# A minibinder on the strand edge of an ArsR-type protein

## The covered surface

The binder covers an extended β-strand of a bacterial HTH arsR-type domain-containing protein, together with a neighbouring patch of hydrophobic and acidic side chains. The strand offers backbone hydrogen bonds along its edge and side chains for packing on either face.

Target sequence: MAGLFDDCQIVWSAVSSMLPQPSIDEIEIVPVLQALADPVRLELIRALRSNPSPRSCAVTEYDVDISAPTLSHHWKVLREAGLTTTFVEGRTRWVELRTEDVHARFPGLLDAVLA

Starting minibinder, 87 residues: ESEEERMERFARKFERAVRRIAKENGATSVKVEASYKFDEEEGPMIFHFTVTVNIKDPSLADKVSDQIFEAYRRLFRKFIRGEDNED

The predicted pose of the binder on its target:
């Protein structure tokens, strides 16, 4: 019966992070085209567009025959070009497509490339 | 608006959500500790929150924790998408 008149304490904590990425104004066409000029990165972008974001960065989530370090490099290239956002929430590294930002900078580009 | 201002606004929105959740569930005290930093040399933006809530009814503990997590997840997702400019 102890504690009926004592407060119950809840302690909740979280650590999250967002990996650095260009602001929308820093997204430029040549880096975007260079990032898209790779069959693996195109497949990754198609996978992200086919699902409501976000999705895990883990290699097991994608039908690509590459190592985890190689996939990590591809994610970095996509992120630095401004095509994706990468963030950590819980134990998982998540990625999602910056669809609206890319559209605002280059209307129709992703639709044309992924048609 | 600077990234520091965006981070500060996220933290304020989360604190407001926590205080509303706590009040609705009969909390006798609420403490929200927030730290965040921006690494200019390609480091991540990092957010660390600790929330301490004291409530009289221990049967609400899971509900309150779930509500805090859901508020955090929703606000953080808006922040990473740049949709945190409202209200």
């Amino acid at each position: 019966m102890a504690g009926l008149f004592d407060d119950c304490q809840i302690v909740w904590s979280a650590v999250s992070s967002m990996l650095p990425q260009p602001s929308i104004d820093e997204i430029e066409i040549v880096p975007v085209l260079q990032a898209l000029a790779d069959p693996v990165r195109l497949e990754l972008i198609r996978a992200l567009r086919s699902n409501p974001s976000p999705r895990s960065c883990a290699v097991t989530e994608y039908d690509v025959d590459i190592s985890a370090p190689t996939l990590s490099h591809h994610w970095k290239v996509l992120r630095e070009a401004g095509l994706t956002t990468t963030f950590v929430e819980g134990r998982t590294r998540w990625v999602e497509l910056r669809t609206e930002d890319v559209h605002a900078r280059f209307p129709g580009l992703l639709d044309a490339v992924l048609a | 608006e600077s990234e520091e201002e965006r981070m500060e606004r996220f933290a304020r929105k989360f604190e407001r959500a926590v205080r509303r959740i706590a009040k609705e569930n009969g909390a006798t005290s609420v403490k929200v500790e927030a730290s965040y930093k921006f690494d200019e040399e390609e480091g991540p933006m990092i957010f660390h929150f600790t929330v301490t809530v004291n409530i009289k009814d221990p049967s609400l503990a899971d509900k309150v924790s779930d509500q805090i997590f859901e508020a955090y997840r929703r606000l953080f997702r808006k922040f990473i998408r740049g949709e945190d400019n409202e209200d």

All structures and binding effects described here are computed predictions, not measurements.

In the starting design, the binder's second strand pairs with target residues C8 to M18. Its second helix runs across target I10, W12 and S16 to reach target F87, E89 and E96, while its first helix places F14 against target W12. Each variant is compared with the parent sequence, meaning the best design up to that point. Edits always refer to the binder.

## The end of the paired strand

The complex formed by the target and the binder bearing N54Y is predicted to be about as tight as that of the parent sequence. Binder N54, on the second strand, lies against target D7 and Q9. Tyrosine keeps both contacts and adds a hydrogen bond to Q9, which may do little more than replace a bond to water. The edit is not retained.

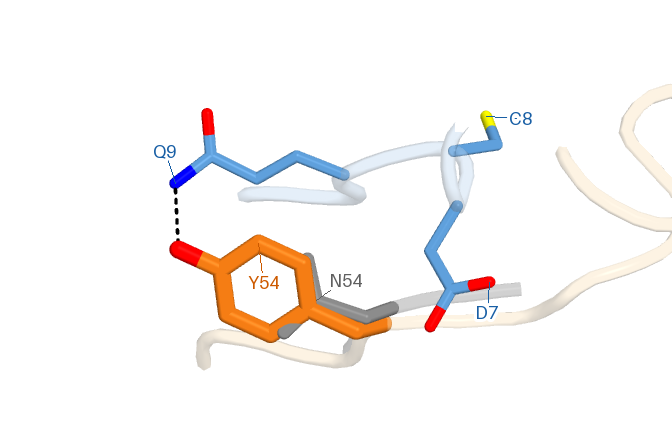
N54Y beside target D7, C8 and Q9, with the old side chain in gray, the new one in orange and target residues in blue. Only one of the repeated predictions is pictured each time, with dashes for its possible hydrogen bonds; the discussion ignores those that don't recur across predictions.

## The second helix and the target sheet

For the R77N variant, binding at the interface is predicted to be far worse. Binder R77 rests on target F87 and forms a salt bridge with target E89. Asparagine is neutral and much shorter, so it probably fills neither role. The variant cannot be placed reliably on the target, and R77 stays.

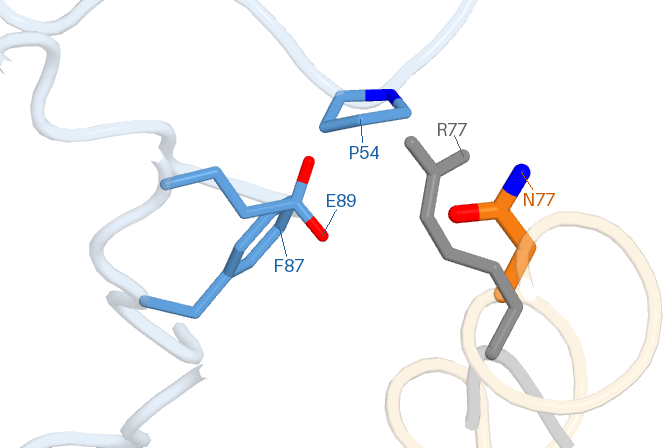
R77N with target P54, F87 and E89.

Were the binder to take on F76H, the expected result would be a large loss of binding. Binder F76 sits against target S16 and F87, whereas the histidine variant yields no dependable model of the complex. A smaller, more polar ring may be a poor partner for the target's phenylalanine.

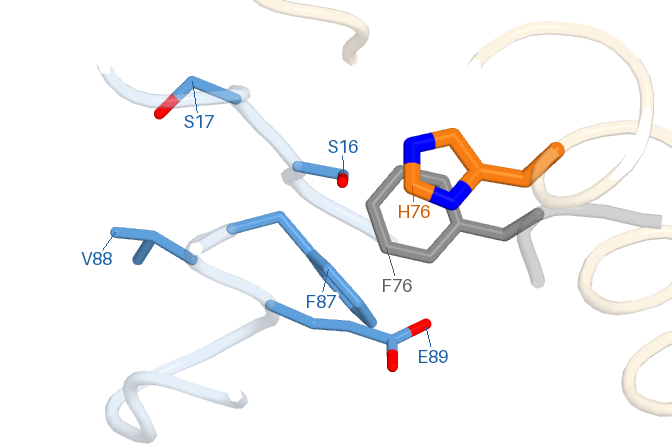
F76H among target S16, S17, F87, V88 and E89.

The prediction for the F76V variant is similar: it binds the target far worse. Its placement is also uncertain, leaving nothing to compare with the original contacts to target S16 and F87. Since valine is nonpolar, the two substitutions together suggest that this position needs both reach and hydrophobicity. The parent sequence keeps F76.

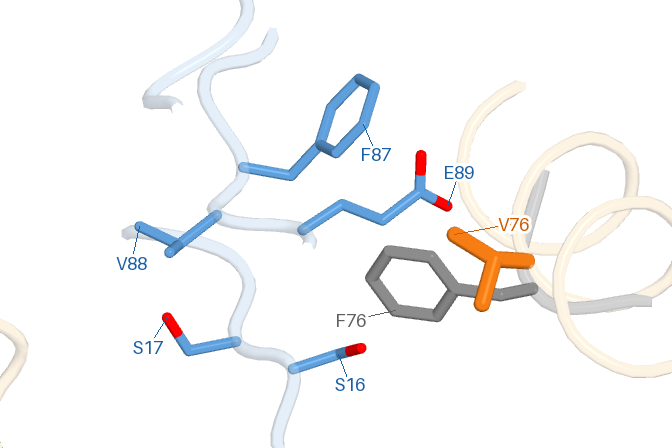
F76V laid onto the earlier design's pose, with target S16, S17, F87, V88 and E89.

What I46S/Y72H does to predicted binding is strengthen it. On the binder's second strand, I46 only grazes target V15, S16 and S17, and serine remains marginally in touch with the last two. On the helix, binder Y72 contacts target W12, A14 and S16, with a hydrogen bond to S16, while histidine retains only the W12 contact. These reduced contacts do not explain the gain, and neither edit can be credited alone. Both enter the parent sequence.

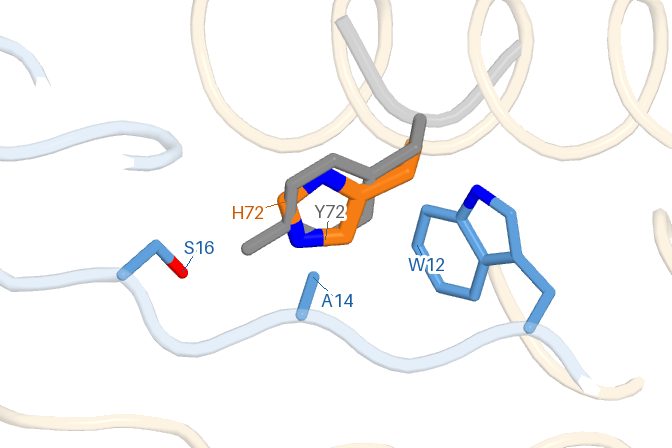
Y72H with target W12, A14 and S16.

Per the model, R73I probably impairs recognition of the target severely. Binder R73 makes only glancing contact with target E89. Isoleucine packs against that glutamate and binder H72 gains a hydrogen bond to it, but the salt bridge from binder R77 disappears. A plausible reading is that the carboxylate is better served by nearby positive charges than by a hydrocarbon neighbour. R73 is kept.

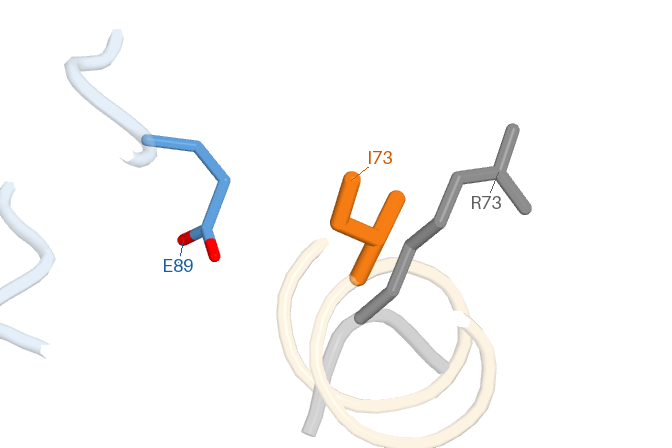
R73I next to target E89.

With the binder bearing R77K/I80S, the complex is predicted to be far looser. In the parent sequence, binder R77 contacts target P54 and F87 and pairs with target E89, while binder I80 covers target M18 and F87. No trustworthy arrangement emerges for the variant, which is set aside. Lysine keeps the charge but lacks arginine's flat guanidinium group, and serine gives up nonpolar surface; either change or both could be responsible.

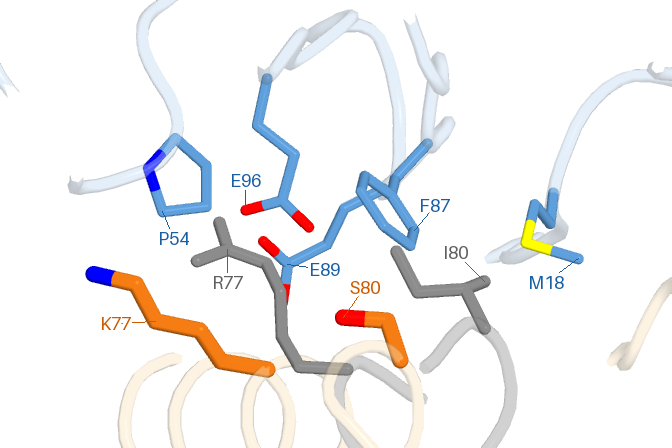
R77K/I80S with target M18, P54, F87, E89 and E96.

## Along the paired strands

For the P44I variant, the modelled interface binds far better. Binder position 44, near the beginning of the second strand, touches target L19 as either proline or isoleucine. The only added contact is a distant hydrogen bond between binder N54 and target Q9, so the contacts hardly account for the size of the effect. Isoleucine favors β-structure and restores the backbone NH that proline lacks, which may steady the pairing strand. P44I joins the parent sequence.

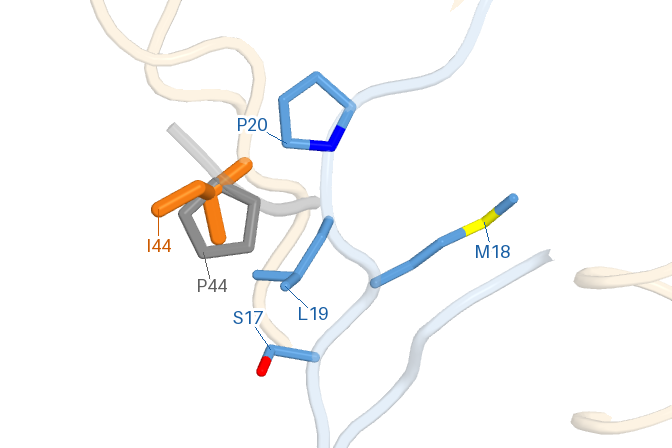
P44I alongside target S17, M18, L19 and P20.

Introducing F49R would bring a large predicted loss of binding. Binder F49 lies midway along the second strand, its backbone hydrogen-bonded to that of target A14. Arginine preserves this pairing and adds a hydrogen bond to target S16. The penalty therefore presumably lies elsewhere, perhaps in placing a charge where an aromatic ring supports the binder's fold. The edit is dropped.

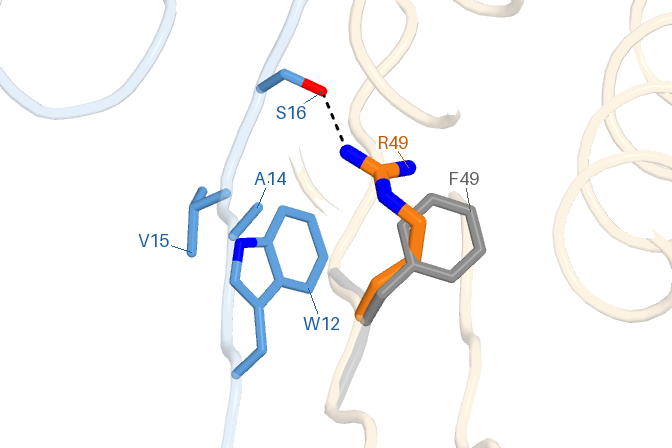
F49R with target W12, A14, V15 and S16.

The computed picture for the A61I variant is that it binds the target about the same. Binder A61, early in the second helix, touches target I10. Isoleucine reaches target C8 as well, but binder I55 loses its own contact with target I10. Packing seems to be redistributed without net benefit, and A61 remains.

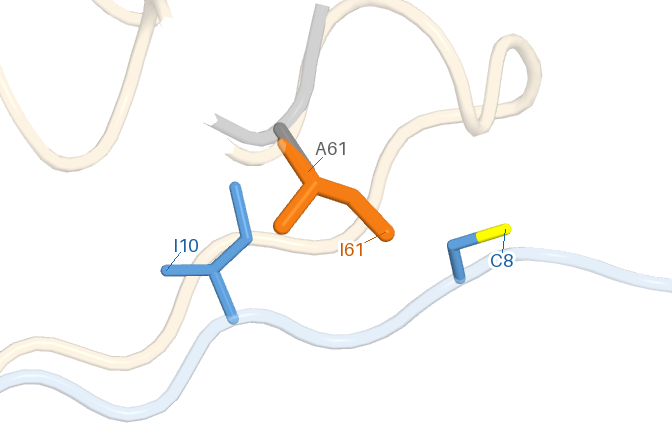
A61I near target C8 and I10.

The expected effect of T52I on binding is to leave it essentially as it is. Threonine and isoleucine at this binder strand position both lie against target Q9. Both are β-branched and suit a strand, and the threonine hydroxyl appears dispensable. The parent sequence is unchanged.

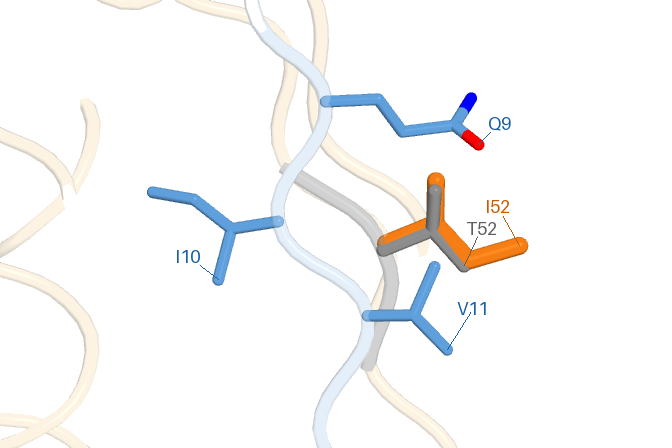
T52I opposite target Q9, I10 and V11.

According to the model, S65V probably leaves recognition of the target intact. Binder S65, on the second helix, only brushes target I10 and W12, and valine does the same. The added nonpolar bulk apparently fails to engage either hydrophobic side chain, and it is not carried forward.

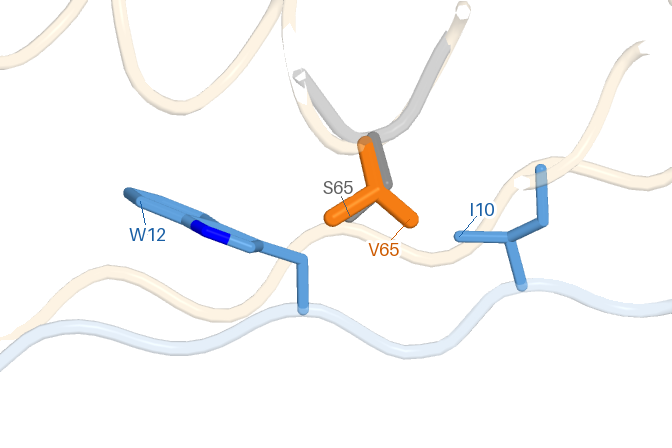
S65V with target I10 and W12.

The complex formed with the I55Y binder is predicted to be about as tight as with the parent sequence. Tyrosine maintains the backbone hydrogen bond to target C8 and the packing against target I10. Packing against C8 is lost, as is that between binder N54 and target Q9. This end of the strand seems to tolerate rearranged side chains while the backbone stays paired. I55 is retained.

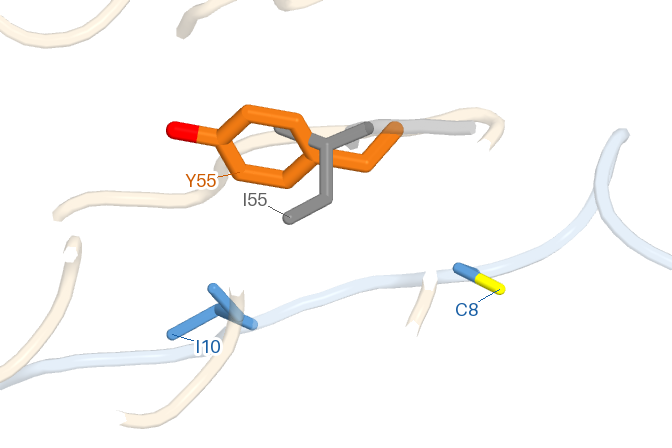
I55Y beside target C8 and I10.

## The rim and the helical contacts

For the G43Y variant, the interface is computed to bind worse. Binder G43, at the start of the second strand, skims target M18, L19 and P20, whereas tyrosine settles against P20. That added contact does not explain the loss, although a bulky ring may be awkward so close to the binder's preceding loop. Glycine stays.

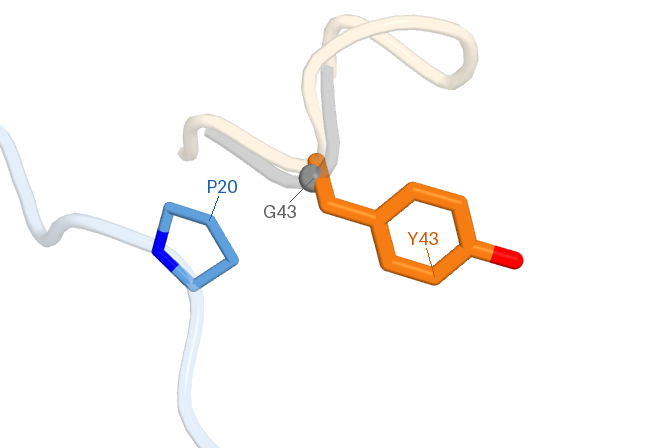
G43Y next to target P20.

Were the binder to carry F14D/R81M, the predicted result would be a severe loss of binding. Binder F14 packs against target W12, and binder R81, at the end of the second helix, forms a salt bridge with target E96. The variant has no reliably defined binding position and is discarded. Aspartate puts a charge into an aromatic contact and methionine cannot form the ion pair, but their separate costs are unknown.

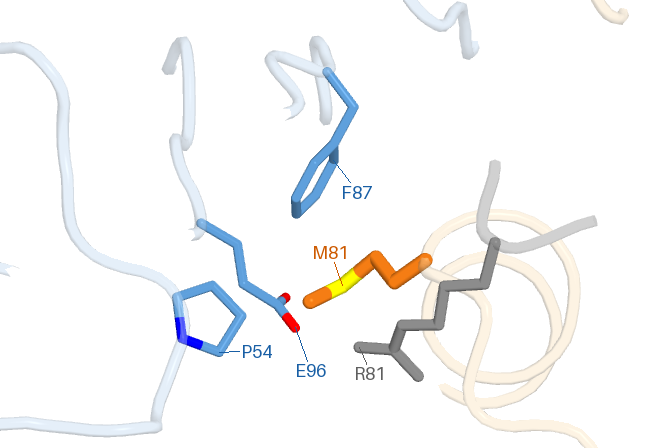
R81M with target P54, F87 and E96.

As for the G43K/A61Q variant, it is expected to bind the target about the same. Lysine packs against target P20, which glycine scarcely reaches, and glutamine extends alanine's contact with target I10 to target C8. Binder F76 also gains contact with target E89. Unless the two edits offset each other, position 43 does not strictly require glycine, and position 61 again accepts a larger residue. Neither edit is adopted.

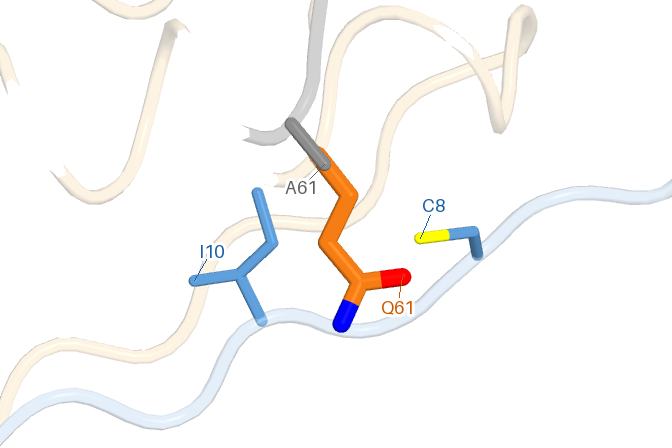
A61Q near target C8 and I10.

What I80V does to modelled binding is strengthen it. Binder I80, late in the second helix, contacts target M18, T85 and F87. Valine keeps T85 and F87 but gives up M18, while binder N54 gains contact with target D7 at the opposite end of the interface. A shorter side chain that is still hydrophobic may let the helix sit more comfortably, though the contacts do not establish this. The edit is kept.

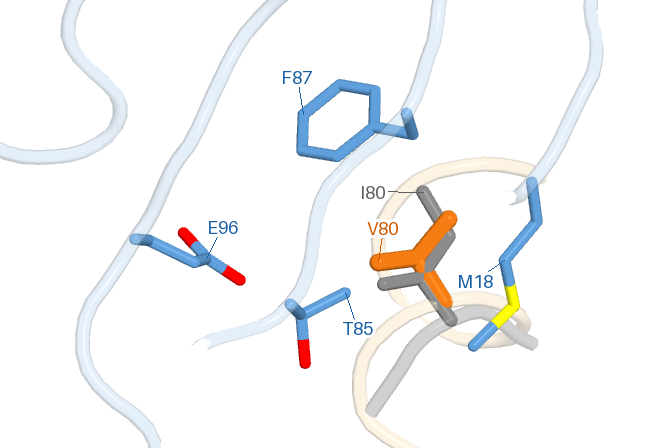
I80V with target M18, T85, F87 and E96.

## The interface as a whole

The best design overall carries P44I/I46S/Y72H/I80V. It is predicted to bind far better than the starting design, and its interface is modelled with confidence.

Final sequence: ESEEERMERFARKFERAVRRIAKENGATSVKVEASYKFDEEEGIMSFHFTVTVNIKDPSLADKVSDQIFEAHRRLFRKFVRGEDNED

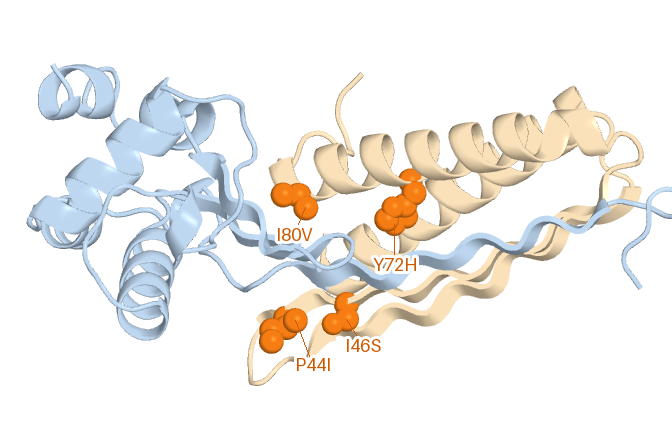
The final complex, with the target in pale blue, the binder in pale orange and side chains that differ from the start as orange spheres.

The predictions favor a binder that extends the target's sheet, pairing the backbones of binder M45, F47, F49, V51, V53 and I55 with the target strand. Isoleucine is much preferred to proline at binder position 44, and phenylalanine to arginine at 49. Target W12 is covered by binder F14, V51, I68 and H72, with the histidine supported only in combination with binder S46.

On the binder's second helix, the predictions favor a large hydrophobic ring at 76 and a compact nonpolar residue at 80, both against target F87. They also favor arginines at 73 and 77, near target E89. Binder R81 complements target E96, although its contribution, like that of binder F14, is not isolated.

The changes to avoid on this evidence are removing positive charge near the target's acidic patch, making binder position 76 smaller or more polar, and placing arginine at 49 or tyrosine at 43. Binder positions 52, 54, 55, 61 and 65 tolerate the substitutions examined without benefit, so an extra contact or hydrogen bond there is not in itself a reason to expect tighter binding.